# Mutating a nanobody against a carboxypeptidase regulatory-like domain

Our target was a carboxypeptidase regulatory-like domain-containing protein from Xanthomonadales.

Target sequence: MLHRRRLATLLLCSVLGAGSAHAQSSTLIGTTSDASTHEPLAGVRMTARGANGGTPTTVATDSSGNYRLTDLAPGTYTLQWDKPGYFTFVRADVQVRPNRTLRVNTELLPMAQSD

Starting nanobody, numbered sequentially along the chain: EVQLVESGGGLVQAGGFLRLSCELRGSTLSSGFTAWFRQAPGKEREFVAGMGSGSYYTEFVKGRFTISRDNAKSTVYLQMSSLKPEDTAIYFCARSPSSAVGFGPSSFDYWGRGTQVTVSS

Backbone model:
């Protein structure tokens, strides 16, 4: 009565690289327009600052007033829009979810022509 | 019915900090636009910062002032840092029940009495 136990070596196939952080594709898009004329605004600089630090990311609107900011880490952001001759606009507490596209459309007010 | 009560003004040295408060009474913050204006002696009242769905800032306060709110207290704040003598003025809270339509004084229906901010050199 001699039965040798077969050692079943469980080969753990660690394919852990398939879900890497570089697959994070959270995206922020939108349009920016003049609040009084509703015309699209080119050359508006939009800056995204994460609540947990890191270098702020900046993009600019195109000739149709569109901007696109890719490869954002999920988290809470403060967004800022700047254009010469316009009041700076800020959105705090913007939630960016993993692997989602968030649209934020804004209107900028020209600095006072009236007093 | 609707009342705005400013507080938090005072005398501070250049480079100092102040937080102004504007308490809204008789309404809620959720559906309107609340702004801070200032008026220095001999000058017109000028927009500083405002808050509705987002925040607007005039260029001369760039990065030094932050507007915020606490809806539970019906209060809007202006956090002022790196204060300069040029910031000396009476600061007024103003409110429009609708979304912002413009940042001139005539665009606002309700005004507080103002709070004095004096920045010494």
């Amino acid at each position: 009565m001699l039965h040798r136990r077969r050692l079943a070596t469980l080969l753990l196939c660690s394919v852990l690289g398939a879900g890497s952080a570089h697959a994070q594709s959270s995206t922020l898009i939108g349009t920016t327009s003049d609040a009084s004329t509703h015309e699209p605004l080119a050359g508006v600089r939009m800056t995204a600052r994460g609540a947990n630090g890191g270098t702020p990311t900046t993009v600019a609107t195109d000739s149709s007033g569109n901007y696109r900011l890719t490869d954002l880490a999920p988290g809470t952001y403060t967004l800022q829009w700047d254009k010469p001759g316009y009041f700076t606009f800020v959105r705090a507490d913007v939630q960016v979810r993993p692997n989602r596209t968030l649209r934020v459309n804004t209107e900028l007010l020209p600095m006072a022509q009236s007093d | 019915e609707v009342q705005l009560v400013e507080s938090g003004g005072g005398l501070v040295q250049a480079g100092g900090f102040l937080r102004l408060s504007c308490e809204l009474r008789g309404s809620t913050l959720s559906s309107g636009f609340t702004a801070w204006f200032r008026q220095a002696p001999g000058k017109e009242r000028e927009f500083v910062a405002g808050m509705g769905s987002g925040s607007y800032y005039t260029e001369f306060v760039k990065g030094r002032f932050t507007i915020s709110r606490d809806n539970a207290k019906s209060t809007v704040y202006l956090q002022m840092s790196s204060l300069k003598p040029e910031d000396t003025a009476i600061y007024f809270c103003a409110r429009s029940p609708s979304s912002a339509v413009g940042f001139g004084p005539s665009s606002f229906d309700y005004w507080g009495r103002g709070t004095q901010v004096t920045v010494s050199s």

Every structure and every binding outcome that follows was predicted by computation, and none was measured.

## Trial 1: F103S

We introduced F103S, and what we got was a large improvement in predicted binding. In the binder's CDR3, F103 had packed against the target's F87 and L109. The much smaller serine kept the contact with F87 and gave up L109. Meanwhile the binder's Y56 gained a contact with target L108, and its V101 with target L109.

Why would removing an aromatic ring from a hydrophobic patch help? One reading is that the ring had kept its neighbours from settling against the target. This design became the parent, the one on which we built next.

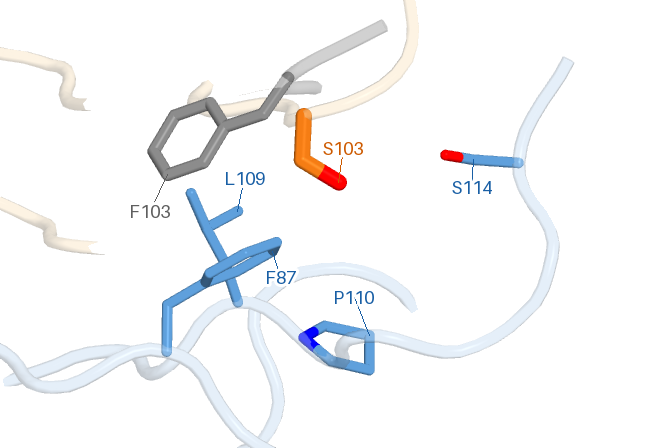
F103S beside target F87, L109, P110 and S114, with the old side chain in gray, the new one in orange and target residues in blue. These views use one predicted model apiece and draw its polar contacts as dashes; only those that persist from model to model count as bonds in the text.

## Trial 2: F33N + Y57R + P105R

When F33N + Y57R + P105R was applied, predicted binding went down sharply, and the binder could no longer be placed with confidence. In the parent, F33 in CDR1 had rested on target L109, and P105 in CDR3 had grazed target D115. Y57 in CDR2 had hydrogen-bonded, backbone to backbone, with target T88 while packing against V90.

Trading two aromatic rings for polar side chains plausibly cost hydrophobic packing, but we could not assign the loss to any one mutation. We kept the parent.

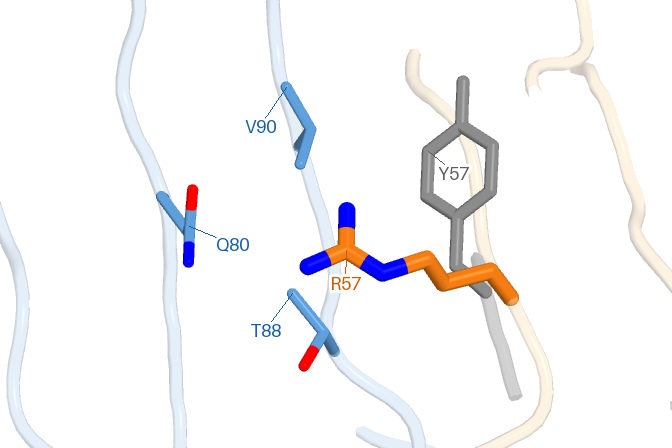
Y57R, shown with target Q80, T88 and V90.

## Trial 3: T58S + A100K + G104N

With T58S + A100K + G104N present, the binder's predicted hold on the target tightened. Position 58, in CDR2, lost a methyl group and still packed on target F87. In CDR3, neither alanine nor lysine at 100 made a lasting contact, and position 104 went from brushing target D115 to brushing A112.

Such small shifts did not explain the gain, and no single mutation could claim it. All three went forward into the new parent.

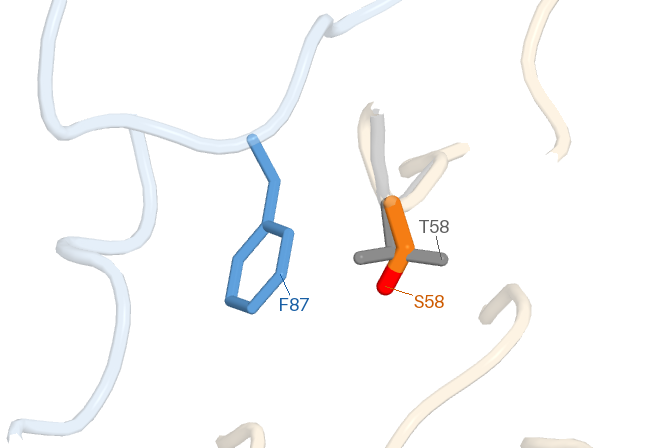
T58S next to target F87.

## Trial 4: S55E + Y56L + G102Y

Introduced into this parent, S55E + Y56L + G102Y severely impaired predicted binding. Look at what CDR2 had been doing. S55 had shared a backbone hydrogen bond with target V90. Y56 had packed against target F89, L108 and L109 and hydrogen-bonded to the backbone of E107.

The variant docked differently. E55 only skimmed target R49 and Q80, and L56 lay against Q80 and T88. In CDR3, where glycine had scarcely reached L109, the new Y102 packed on target F87, F89, L108 and L109 and bonded to the E107 backbone. So one tyrosine had taken over the other's site. That suggested a site well suited to tyrosine, although filling it from CDR3 did not rescue this design. The parent stayed.

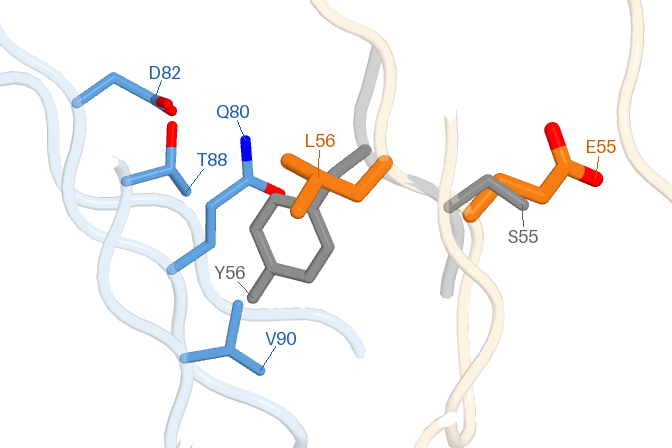
Y56L and S55E with target Q80, D82, T88 and V90, the old binder overlaid on the new pose.

## Trial 5: G54N + Y56W + S103N

Adding G54N + Y56W + S103N made predicted binding much weaker and left no reliable pose. The parent's G54, in CDR2, had sat lightly against target F89, V90 and R91, and its S103 had rested on F87.

Asparagine may have crowded either spot. Tryptophan at 56, though aromatic, is larger than tyrosine and lacks the hydroxyl that could reach the target's E107 backbone. Any of these might have been responsible, and we carried none forward.

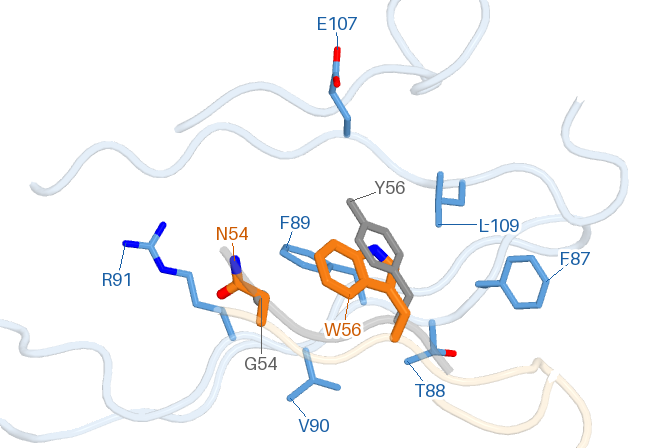
Y56W and G54N among target F87 to R91, E107 and L109.

## Trial 6: G102H

With G102H adopted, the target was predicted to be held about equally tightly. Histidine at this CDR3 position made only glancing contact with target L109, just as glycine had. There seemed to be room for a ring, but little for it to do. The parent remained.

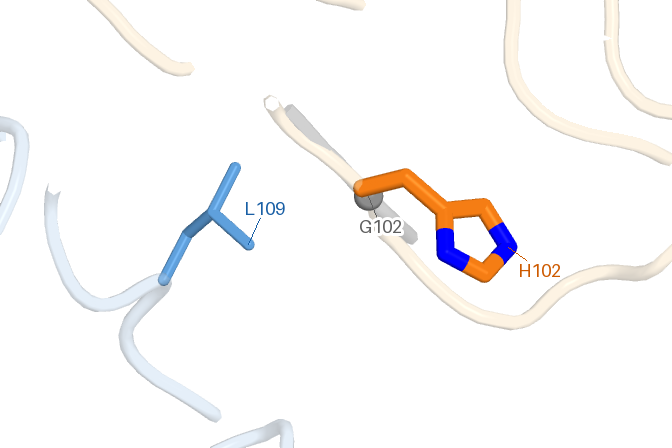
G102H near target L109.

## Trial 7: F33I + S53A + S55E

We introduced F33I + S53A + S55E and got a decline in predicted binding. Locally, little changed. I33 still brushed target L109, A53 in CDR2 still brushed F89 and R91, and E55 kept the backbone hydrogen bond to V90.

The differences lay elsewhere. The binder's F47 gained packing on target L109, its K100 reached H38, and its S103 bonded to the A112 backbone. But its K62 lost both a salt bridge to target D82 and packing on T88, and its V101 left L109. The binder had perhaps shifted at a net cost, though we could not say which mutation moved it. We stayed with the parent.

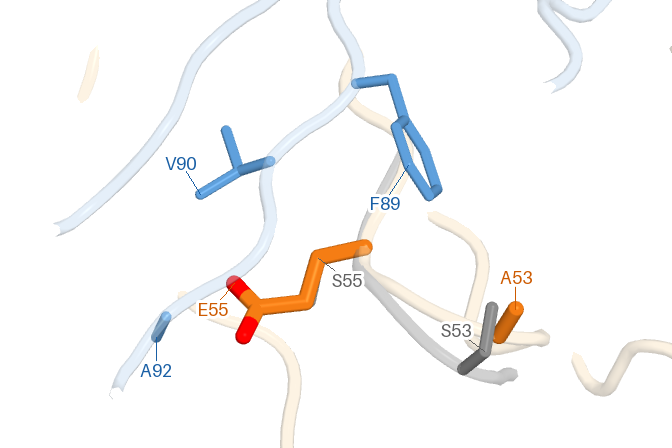
S55E and S53A with target F89, V90 and A92.

## Trial 8: Y56K

When Y56K alone was applied, predicted binding fell steeply, and no dependable pose emerged. Here we had the binder's position 56 in isolation. Tyrosine had offered a flat ring to target F89, L108 and L109, along with a hydrogen bond to the E107 backbone. A flexible, charged lysine was presumably a poor match for that greasy site. The parent kept its tyrosine.

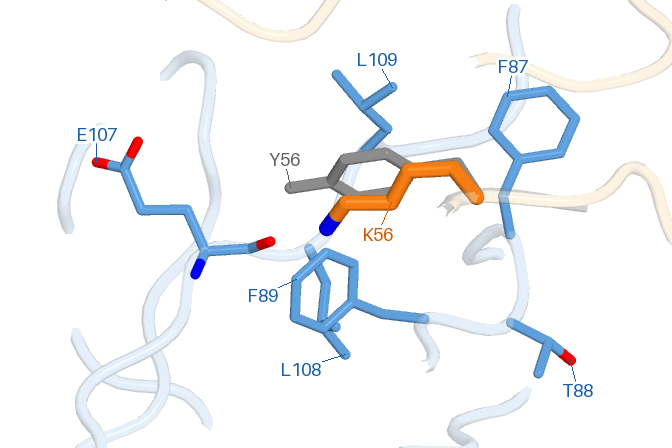
Y56K overlaid on the parent's pose, with target F87, T88, F89, E107, L108 and L109.

## Trial 9: N104Q

With N104Q present, the predicted grip on the target held roughly steady. The longer amide in CDR3 grazed target Q113 as well as A112, while the binder's K62 lost its packing on target T88. Position 104 appeared to lie at the fringe, where either amide would serve. We did not take the mutation forward.

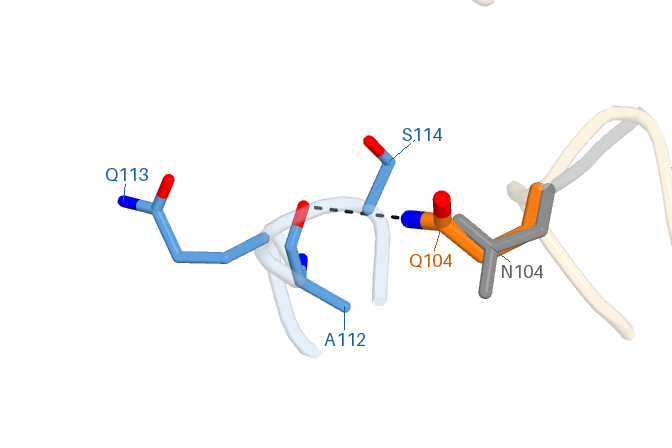
N104Q alongside target A112, Q113 and S114.

## Trial 10: F33L + Y56K + S58L

Introduced together, F33L + Y56K + S58L badly impaired predicted binding, leaving no trustworthy placement. The parent's F33 had only just reached target L109, and its S58 had packed on F87. But Y56K had already produced this result by itself, probably by stripping the ring from target F89, L108 and L109. We therefore learned little about the two leucines, except that they did not compensate. The parent stood.

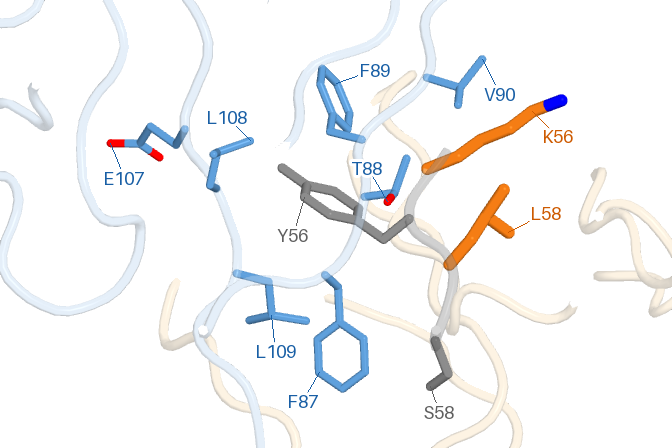
Y56K and S58L with target F87 to V90 and E107 to L109.

## Trial 11: G102V

Adding G102V made predicted binding essentially no different. A branched, hydrophobic side chain might have been expected to pack on target L109, yet valine, like glycine and histidine, merely brushed it. The parent was unchanged.

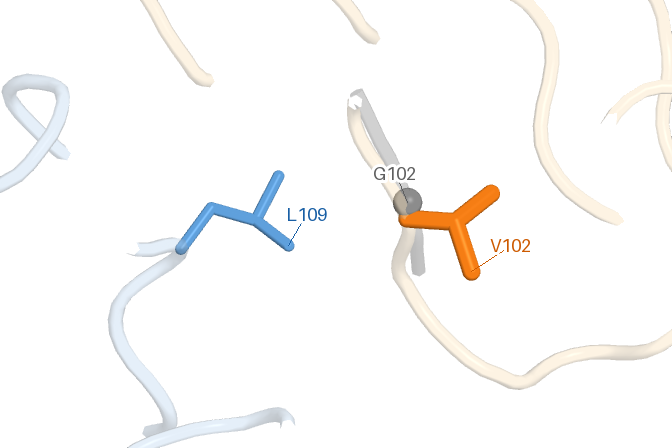
G102V beside target L109.

## Trial 12: Y56I

With Y56I adopted, the target was predicted to be held far more weakly. Isoleucine still packed on target F89, but the contacts with L108 and L109 disappeared, as did the hydrogen bond to the E107 backbone. The binder's K62 also lost its salt bridge to target D82 and its packing on T88.

So hydrophobicity alone was apparently not enough. Position 56 seemed to need tyrosine's reach and its polar tip, and we retained the parent.

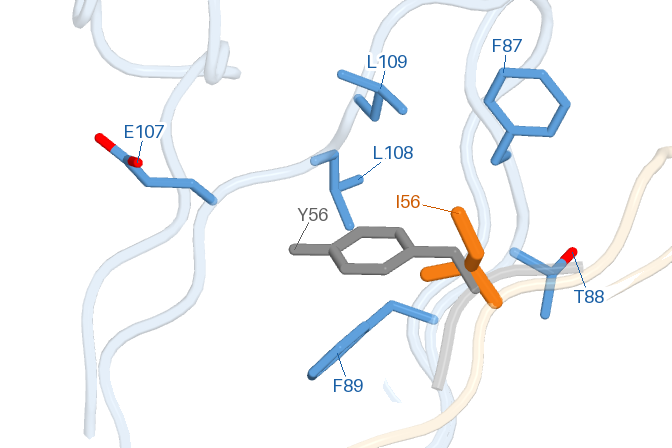
Y56I with target F87, T88, F89, E107, L108 and L109.

## Trial 13: S53N + S58A + S103L

We introduced S53N + S58A + S103L, and the result was a large decline in predicted binding. N53 skimmed target F89 and R91 as serine had, while A58 kept only a faint contact with F87. L103 packed on both F87 and L109, as the original phenylalanine had.

Notice what went missing: the binder's Y56 no longer packed on target L108, the very contact it had gained with F103S. Its K62 also let go of target D82 and T88. This fitted the idea that bulk at 103 disturbs the neighbours, although the other two mutations could have contributed. The parent stayed.

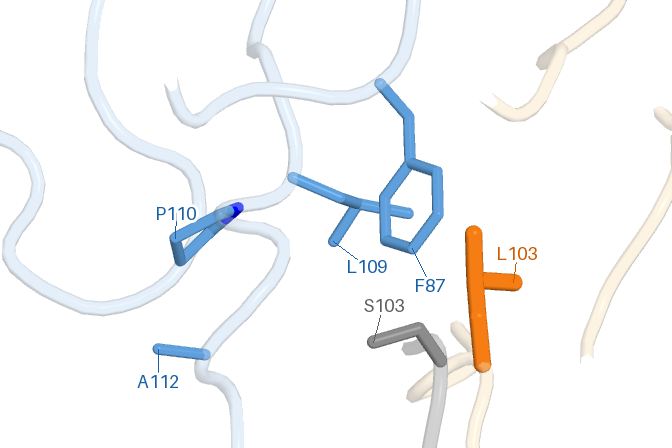
S103L among target F87, L109, P110 and A112.

## Trial 14: S103Y

When S103Y was applied, predicted binding went down. Where serine had packed only on target F87, tyrosine packed on F87, L109 and M111 and hydrogen-bonded to the backbones of M111 and Q113.

Those richer contacts did not explain the decline. Still, serine had now beaten both phenylalanine and tyrosine in single-mutation comparisons, which suggested that a large ring here carried a cost in overall fit. We kept the serine.

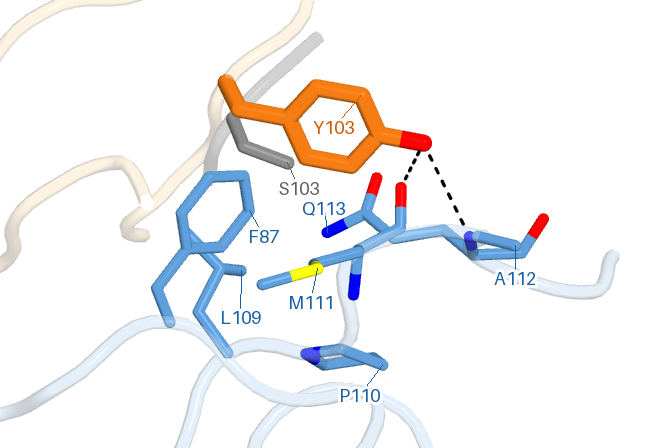
S103Y with target F87 and L109 to Q113.

## Trial 15: G102S

With G102S present, the predicted hold stayed about where it was. The small polar side chain grazed target L109 and Q113 without engaging either firmly. As with histidine and valine, position 102 seemed too loosely involved in this pose for its chemistry to matter. The parent kept glycine.

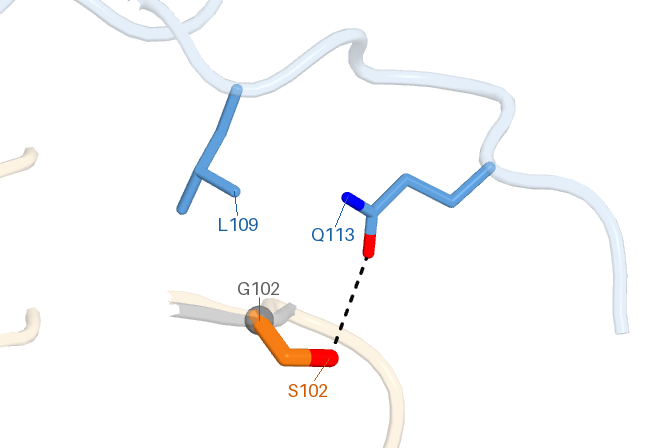
G102S near target L109 and Q113.

## Trial 16: S55G

Introduced into the parent, S55G improved predicted binding. The binder's backbone hydrogen bond with target V90 was there before and after, so the contacts offered no direct explanation. That bond needs no side chain, and glycine's extra freedom may have let CDR2 lie more comfortably along the target's strand. We carried this mutation forward.

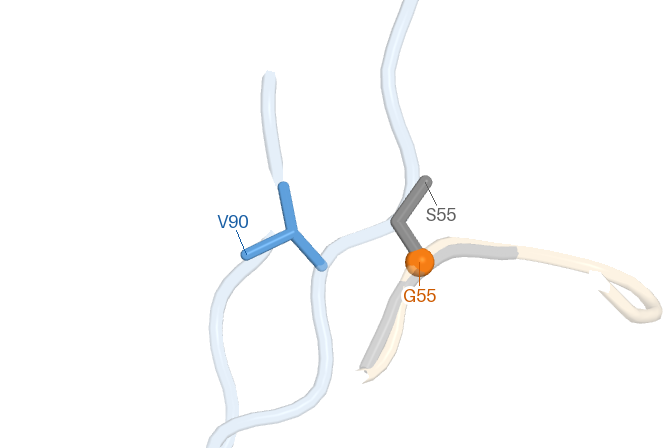
S55G next to target V90.

## The resulting design: F103S + T58S + A100K + G104N + S55G

That last variant was the best overall, with a confidently modelled interface and far better predicted binding than the starting nanobody.

Final sequence: EVQLVESGGGLVQAGGFLRLSCELRGSTLSSGFTAWFRQAPGKEREFVAGMGSGGYYSEFVKGRFTISRDNAKSTVYLQMSSLKPEDTAIYFCARSPSSKVGSNPSSFDYWGRGTQVTVSS

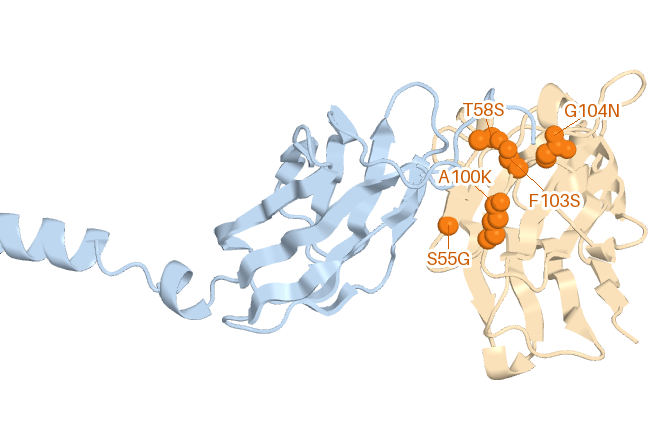
The whole final complex, with the target in pale blue, the binder in pale orange and the side chains that differ from the start as orange spheres.

So what did this target want? The predictions favored a CDR2 lying along its T88 to R91 strand. In the final model, the binder's G55 and Y57 paired backbone to backbone with target V90 and T88, the Y57 ring packed on V90, and S53 made a hydrogen bond to R91 involving the backbone. Glycine was preferred to serine at 55.

Above all, they favored tyrosine at binder position 56, packed against target F89, L108 and L109 and bonded to the E107 backbone. Around target F87, the final design placed the framework's F47 and the small serines at 58 and 103, with S103 also reaching L109. Binder position 102 tolerated glycine, histidine, valine or serine, and 104 took either amide.

The predictions argued against replacing Y56, since every variant that did so fared far worse, and against a bulky side chain at 103, even one that added contacts. They favored a tyrosine anchor and close backbone pairing, with small residues nearby that appeared to leave room for both.